The target is a cupin type-2 domain-containing protein from Actinomycetota.

Target sequence: MEPQFVLFDDIRAFDLAPGVSGRPLFGEGAMLNLIEFEPGATVPSHSHEHEQLGMVLRGMQALVVDGVAHELEPFEGYVLPGGVEHSAYCGPEGALVLDVFRPVREDYRERWQVLASA

Starting minibinder sequence: RREVTLREIAEARFETAKSRLLGGEVDAAKELADVAYGNFKYDLETNPGDHREDLVVLDELYEEIVELAQ

In silico complex, binder last:
Amino acid sequence: MEPQFVLFDDIRAFDLAPGVSGRPLFGEGAMLNLIEFEPGATVPSHSHEHEQLGMVLRGMQALVVDGVAHELEPFEGYVLPGGVEHSAYCGPEGALVLDVFRPVREDYRERWQVLASA
Amino acid sequence: RREVTLREIAEARFETAKSRLLGGEVDAAKELADVAYGNFKYDLETNPGDHREDLVVLDELYEEIVELAQ
């Protein structure tokens, strides 16, 4: 893989859930996903094998794990081990969040590439 | 970071949806409220404890959004 240098605003977004979009950057072993929540948007409860790390960049994100909601302000971060069920909510002005997945979310690559080929 | 109740998060989310709906974004606000309602209901029902009062409040908040969207 050749080195890549990008401005995330130039990365095409794709829809993750109603009112939630992501701008992905795919490495070989990991990926970034810059996620934007519209005010009122929710990522429904789900799990995935990938380890997920992240940090809030703007607004507020609440992560729910085991029935406990954890509110995160800008520059607060988290680690969700693979297989942990979680859902995500955002503050009244939405949120901007940077997520890291290891290994790469190949399901996201497929969804993102399908939109590009259209 | 701070811990909050699912009821606190739900109330805040439905207030956000209502604000967007009253601002004219009827279909978008309704869709977001539908997703939030389903997930909050799942979160409340799958956790230990007596959530009957919280579910009643959640249903009332959601019904208000549905009525305003008509």

All structures and binding changes here are computed from predicted interfaces, and none is measured.

## Mutant 1: Tyr42Lys

Problem: Is predicted binding enhanced by Tyr42Lys, in the binder's second helix?

Solution: No, it is diminished, and the starting design remains the baseline. Binder Tyr42 rests against target Ser45 and Glu85 and hydrogen-bonds to the latter. Lysine could in principle pair with that glutamate, but the mutant has no reliable modelled placement, suggesting that charge does not replace the ring.

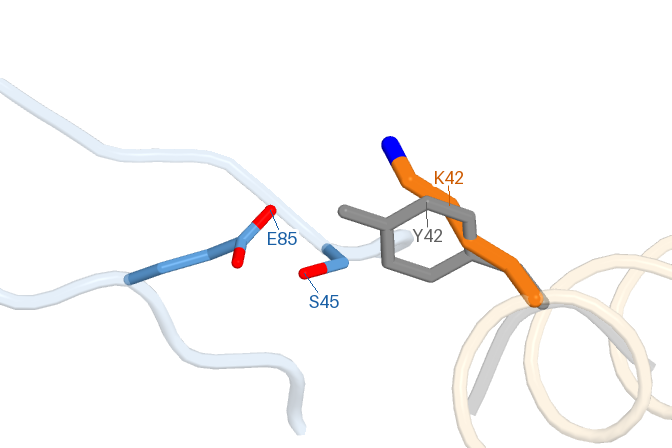
Tyr42Lys overlaid on the baseline pose near target Ser45 and Glu85, with the old side chain gray, the new one orange and target residues blue. In every panel, a dashed line is a polar contact in that particular model; the text follows the consensus of the predictions, so the two can differ.

## Mutant 2: Ile9Arg and Asn39Tyr

Problem: What is the call on Ile9Arg with Asn39Tyr, one in each binder helix: keep, cut or indifferent?

Solution: Cut; predicted binding worsens. Binder Ile9 touches target Ala69, Glu71 and Tyr89, while binder Asn39 meets target Pro44 and hydrogen-bonds to Ser87, Tyr89 and the Ser45 backbone. The new contacts are uncertain. Either larger side chain might crowd the interface.

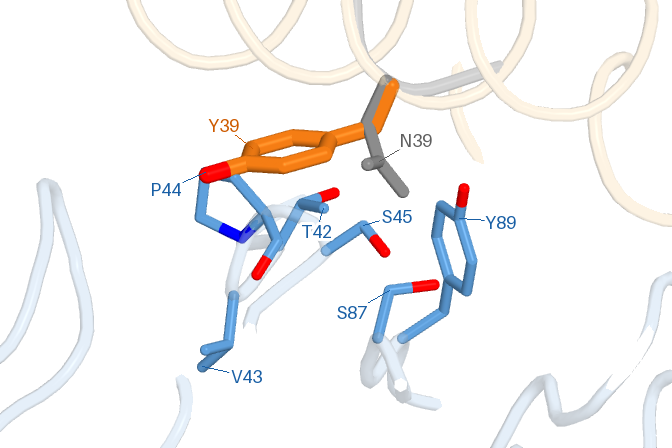
Asn39Tyr overlaid on the baseline pose among target Pro44, Ser45, Ser87 and Tyr89.

## Mutant 3: Phe40Lys and Asn47Arg

Problem: Would Phe40Lys in the second helix, with Asn47Arg in the following loop, compromise the binder's hold?

Solution: Yes, the hold is predicted to loosen. Binder Phe40 lies against target Tyr89, and binder Asn47 hydrogen-bonds to the backbone of target Gly67. Two neutral side chains become long and positive, and no dependable arrangement emerges. This pair alone cannot tell us which matters.

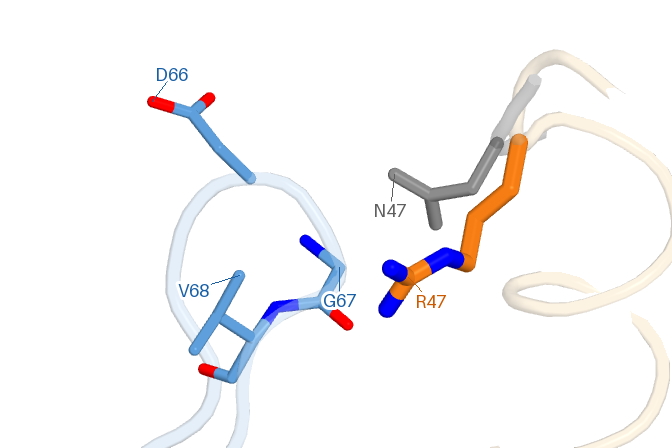
Asn47Arg overlaid on the baseline pose beside target Asp66, Gly67 and Val68.

## Mutant 4: Leu32Phe and Tyr42Thr

Problem: Is the binder predicted to bind more strongly with Leu32Phe and Tyr42Thr in its second helix?

Solution: No, it is predicted to bind more weakly. Binder Leu32 fits against target Pro18, Gly40 and Ala41. Phenylalanine may be too bulky there, and threonine may be too short to reach target Glu85, but the mutant's placement is too uncertain to confirm either idea.

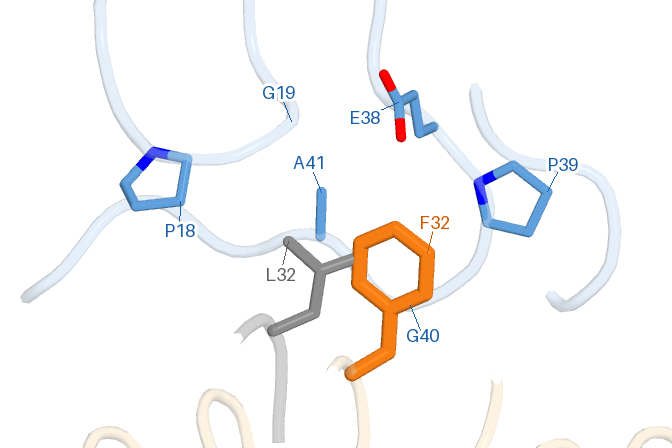
Leu32Phe near target Pro18, Gly40 and Ala41.

## Mutant 5: Arg2Phe and Val4Trp

Problem: How do Arg2Phe and Val4Trp, in the binder's strand, affect complex formation?

Solution: Complex formation is predicted to be disfavoured. Binder Arg2 and Val4 pair backbone to backbone with target Glu71 and Ala69, respectively, and the arginine adds a salt bridge to that glutamate. Phenylalanine cannot make this bridge, and tryptophan might crowd the paired strands, though the new contacts are unresolved.

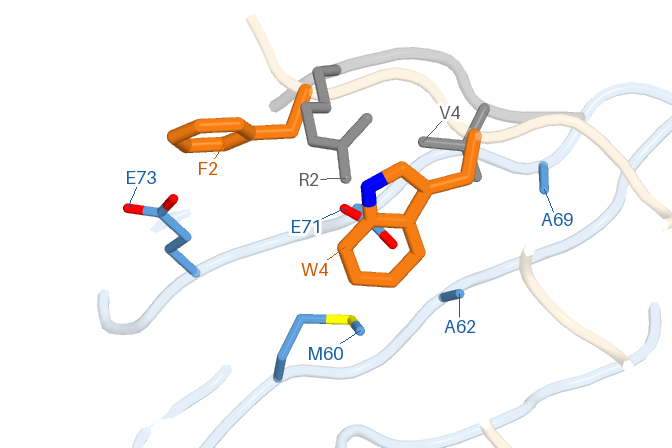
Arg2Phe and Val4Trp overlaid on the baseline pose near target Ala62, Ala69 and Glu71.

## Mutant 6: Arg1Tyr

Problem: Is binding enhanced by Arg1Tyr, at the binder's amino terminus?

Solution: No, predicted binding is diminished. Binder Arg1 only grazes target Glu71, Leu72 and Glu76, yet the tyrosine mutant cannot be placed with confidence. Such faint contacts do not explain the loss.

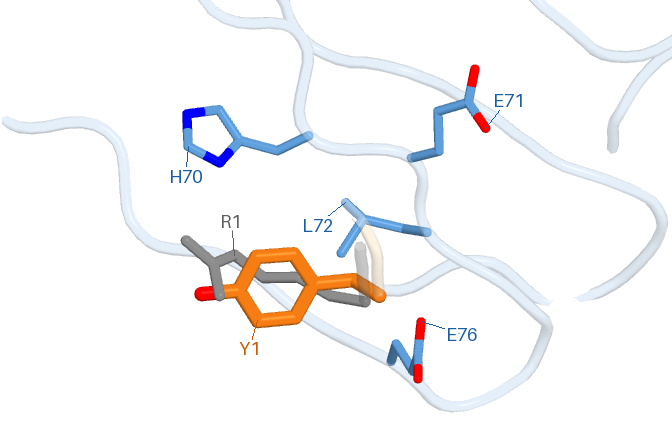
Arg1Tyr near target His70, Glu71, Leu72 and Glu76.

## Mutant 7: Arg20Gln and Leu32Phe

Problem: Keep, cut or indifferent: Arg20Gln in the binder's first helix, together with Leu32Phe?

Solution: Cut; computed binding worsens. Binder Arg20 forms a salt bridge with target Glu38, leans on target Pro39 and hydrogen-bonds to its backbone. Glutamine gives up the charge, while phenylalanine again adds bulk near target Pro18. No trustworthy structure results, and either mutation could be responsible.

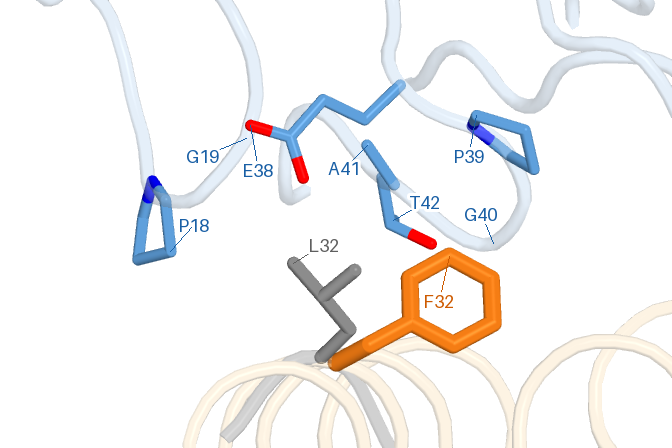
Leu32Phe overlaid on the baseline pose near target Pro18, Glu38, Gly40 and Ala41.

## Mutant 8: Phe40Lys

Problem: Would Phe40Lys on its own compromise the binder's hold?

Solution: Yes, a weaker hold is predicted, so this mutation is unfavourable even without Asn47Arg. Where the lysine settles is unclear. A flexible, charged chain is probably a poor substitute for the ring that covers target Tyr89.

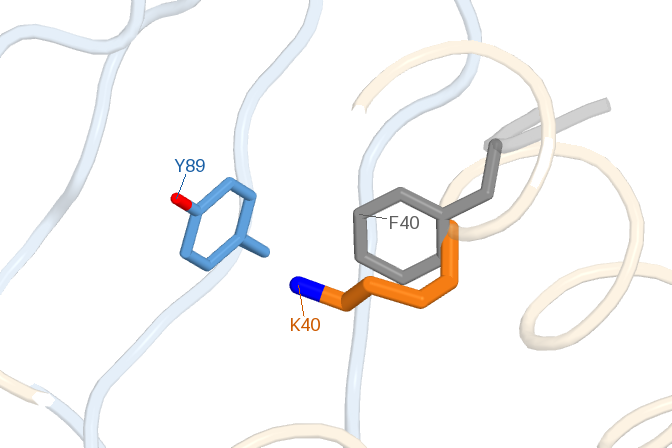
Phe40Lys beside target Tyr89.

## Mutant 9: Glu3Tyr and Phe40Tyr

Problem: Is the binder carrying Glu3Tyr and Phe40Tyr predicted to bind more strongly?

Solution: No, weaker binding is expected. Glu3, in the binder's strand, lies against target Val68 and His70, and tyrosine changes both its shape and its charge. Binder position 40 keeps its ring but gains a hydroxyl that may need a partner. With no reliable geometry for the pair, the cause stays open.

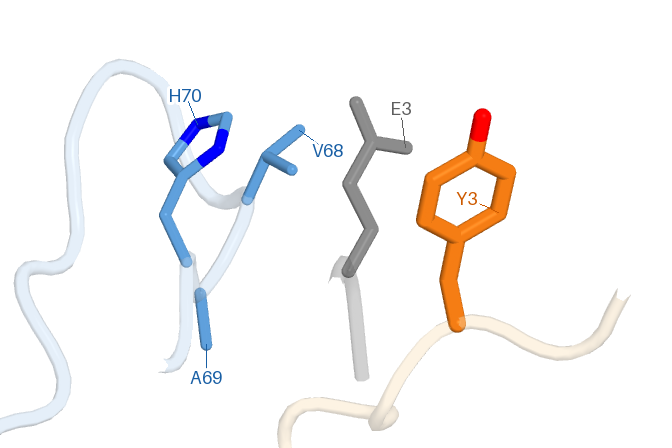
Glu3Tyr overlaid on the baseline pose beside target Val68, Ala69 and His70.

## Mutant 10: Arg1Asn and Leu32Tyr

Problem: What do the binder mutations Arg1Asn and Leu32Tyr do to complex formation?

Solution: It is predicted to be disfavoured, and the new contacts cannot be assigned. Another ring at binder position 32 suggests limited room against target Pro18, Gly40 and Ala41. However, each such ring comes with a second mutation, and Arg1Tyr shows that changing the terminus can matter by itself.

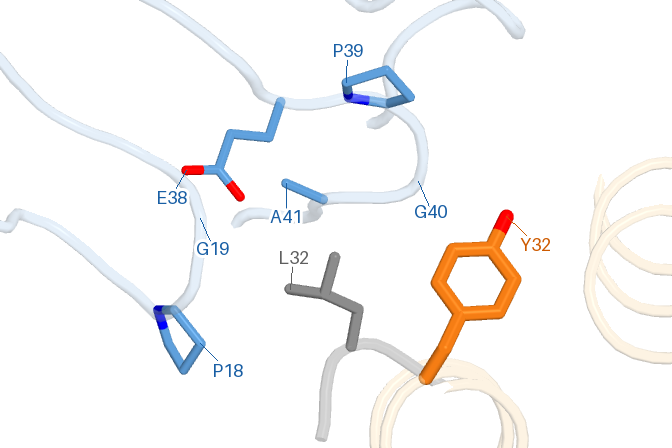
Leu32Tyr near target Pro18, Gly40 and Ala41.

## Mutant 11: Thr16Tyr

Problem: Is binding enhanced by Thr16Tyr, in the binder's first helix?

Solution: No, modelled binding is diminished, so the starting design is still the baseline. Binder Thr16 sits against the target loop at Pro39 and Gly40. The mutant finds no convincing fit, perhaps because a large ring holds the helix away from a loop that threonine approaches closely.

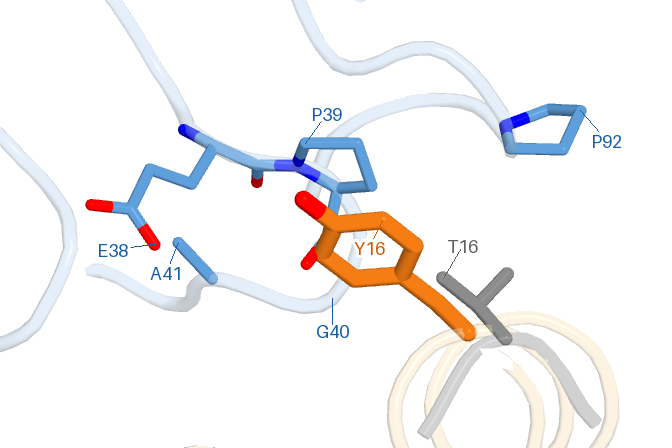
Thr16Tyr overlaid on the baseline pose near target Pro39, Gly40 and Pro92.

## Mutant 12: Arg20Leu and Phe40Trp

Problem: What is the call on the binder mutations Arg20Leu and Phe40Trp: keep, cut or indifferent?

Solution: Cut; predicted binding worsens. Leucine can make neither the salt bridge to target Glu38 nor the side-chain hydrogen bond to target Pro39, and tryptophan may need more room beside target Tyr89. The complex is poorly defined, and neither mutation can be singled out.

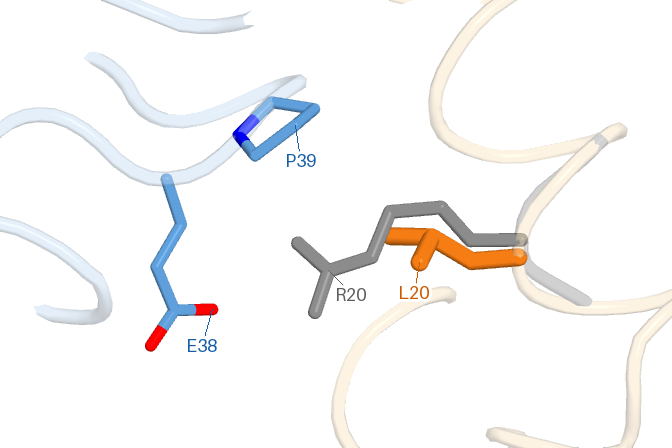
Arg20Leu overlaid on the baseline pose beside target Glu38 and Pro39.

## Mutant 13: Arg13Gln

Problem: Would Arg13Gln, in the first helix, compromise the binder's hold?

Solution: Unlikely; the hold is predicted to tighten greatly, and this mutant becomes the baseline. Binder Arg13 touches target Tyr89 and hydrogen-bonds to the Cys90 backbone. Glutamine still touches that tyrosine, but also nestles against target Gly40 and hydrogen-bonds to Thr42 and the backbones of Gly40 and Ala41. Its shorter, neutral side chain can both donate and accept hydrogen bonds, which probably suits the loop's exposed backbone. Elsewhere, the backbone of binder Phe40 gains a hydrogen bond to target Tyr89, and binder Asn47 settles against target Gly67.

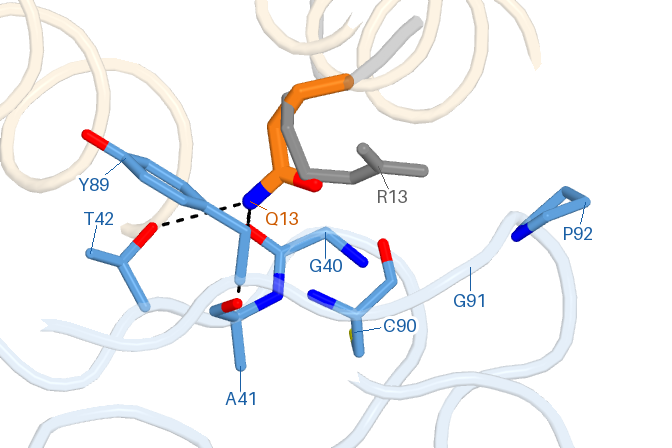
Arg13Gln among target Gly40, Ala41, Thr42, Tyr89 and Cys90.

## Mutant 14: Asn47Ser

Problem: Is the binder predicted to bind more strongly with the loop mutation Asn47Ser?

Solution: Yes, stronger binding is predicted, and Asn47Ser joins Arg13Gln in the baseline. Asparagine rests on target Gly67, whereas serine only brushes it, so the local contacts do not explain the gain. The smaller residue may let the interface resettle: binder Ile9 gains contact with target Ala69, binder Leu32 reaches target Glu38, and binder Asn39 hydrogen-bonds to target Thr42. In exchange, that threonine loses its hydrogen bond with binder Gln13 and its contact with binder Val35, and binder Glu31 leaves target Pro18.

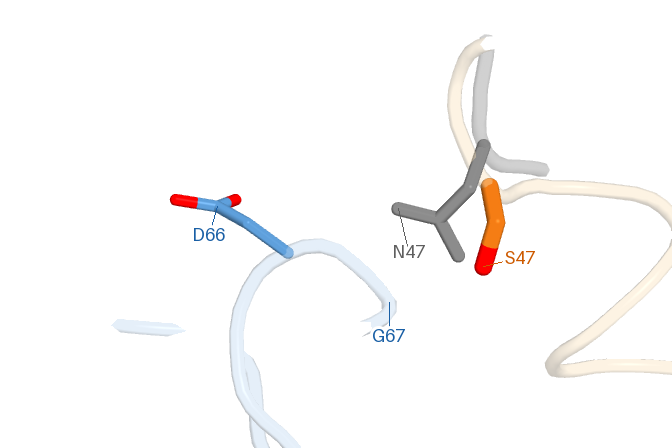
Asn47Ser beside target Asp66 and Gly67.

## Mutant 15: Asn39Glu

Problem: How does Asn39Glu, in the binder's second helix, affect complex formation?

Solution: It is predicted to be strongly disfavoured, and the baseline stands. Binder Asn39 now hydrogen-bonds to target Thr42, touches target Pro44 and Tyr89, and bonds to that tyrosine through its own backbone. Glutamate presses against target Thr42, Pro44, Ser45, Ser87 and Tyr89 and hydrogen-bonds to the Ser45 backbone. Binder Gln13 even regains its bond to target Thr42, and binder Tyr42 its packing with target Glu85. The likely cost is enclosing a longer, charged side chain with no positive partner, which added contacts need not repay.

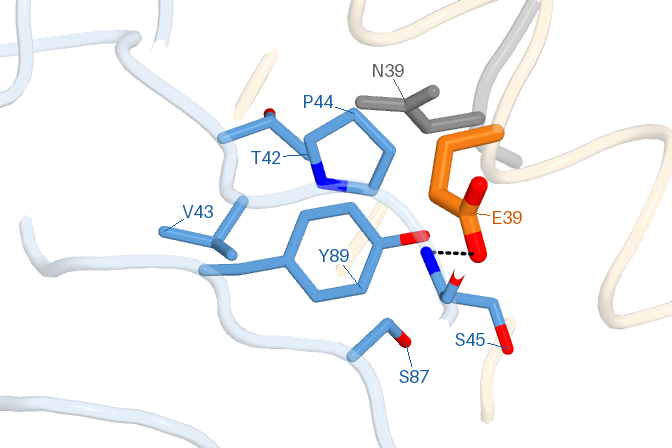
Asn39Glu among target Thr42, Pro44, Ser45, Ser87 and Tyr89.

## Mutant 16: Ala17Ile and Asn39Ser

Problem: Is binding enhanced by Ala17Ile and Asn39Ser, one in each binder helix?

Solution: Yes, predicted binding is enhanced, and both enter the baseline. Binder Ala17 has no consistent contact, whereas isoleucine reaches target Gly40. Binder Ser39 gives up asparagine's bond to target Thr42, stays against target Pro44 and Tyr89, and hydrogen-bonds to the tyrosine. Binder Gln13 recovers its bond to target Thr42, binder Thr16 and Glu31 gain contact with target Gly40 and Pro18, respectively, and binder Leu32 leaves target Glu38. Added nonpolar cover and a smaller polar residue could each help, but their contributions cannot be separated.

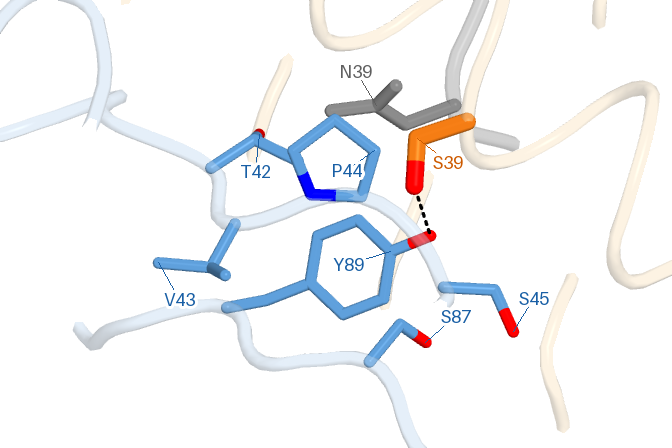
Asn39Ser among target Thr42, Pro44, Ser87 and Tyr89.

## Mutant 17: Arg2Leu

Problem: Keep, cut or indifferent: Arg2Leu, in the binder's strand?

Solution: Cut; predicted binding worsens. Binder Arg2 holds target Glu71 through packing, a salt bridge and a backbone hydrogen bond. Leucine merely skims target Ala69, His70 and Glu71, and the backbone of binder Arg1 loses its bond to target Glu76. The charge pair probably helps keep this end of the strand in place.

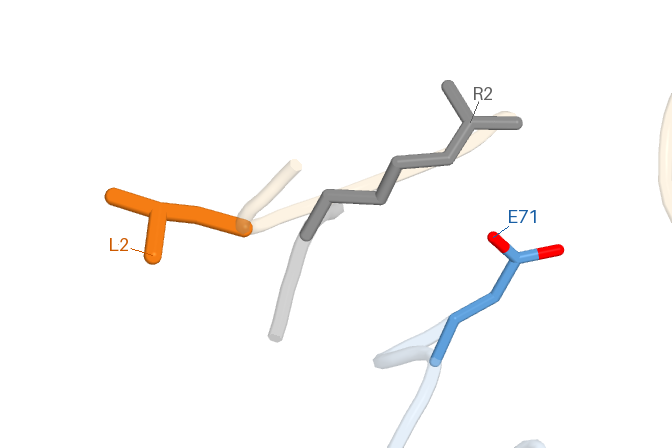
Arg2Leu beside target Glu71.

## What the predictions favour

The best design is mutant 16, which carries Arg13Gln, Ala17Ile, Asn39Ser and Asn47Ser. Its interface is confidently modelled, and its predicted binding is far better than that of the start.

Final sequence: RREVTLREIAEAQFETIKSRLLGGEVDAAKELADVAYGSFKYDLETSPGDHREDLVVLDELYEEIVELAQ

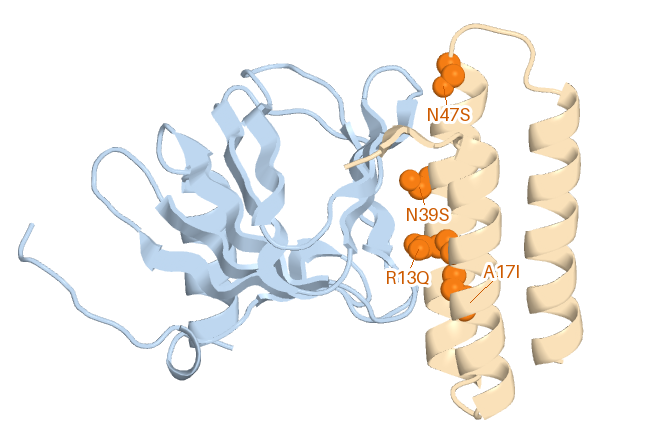
The final complex, with the target pale blue, the binder pale orange and the side chains that differ from the start as orange spheres.

Against the target loop from Glu38 to Thr42, the predictions favour glutamine at binder position 13, the clearest single gain. Around it, the binder does best with compact Thr16, positive Arg20 facing target Glu38, and aliphatic Ile17 and Leu32, although positions 17, 20 and 32 change only in pairs.

Around target Tyr89, Ser87 and Glu85, the favoured binder offers a small, neutral, polar residue at 39, phenylalanine at 40 and tyrosine at 42, with the untested Asp43 supplying hydrogen bonds. Along target Ala69 to Glu71, it pairs a strand through Arg2 and Val4, supported by nonpolar Leu6 and Ile9. Serine is preferred to asparagine at binder position 47.

In the binder, the predictions argue most strongly against glutamate at 39. They also disfavour lysine at 40 or 42, tyrosine at 1 or 16, the loss of arginine at 2 and, less certainly, an aromatic ring at 32.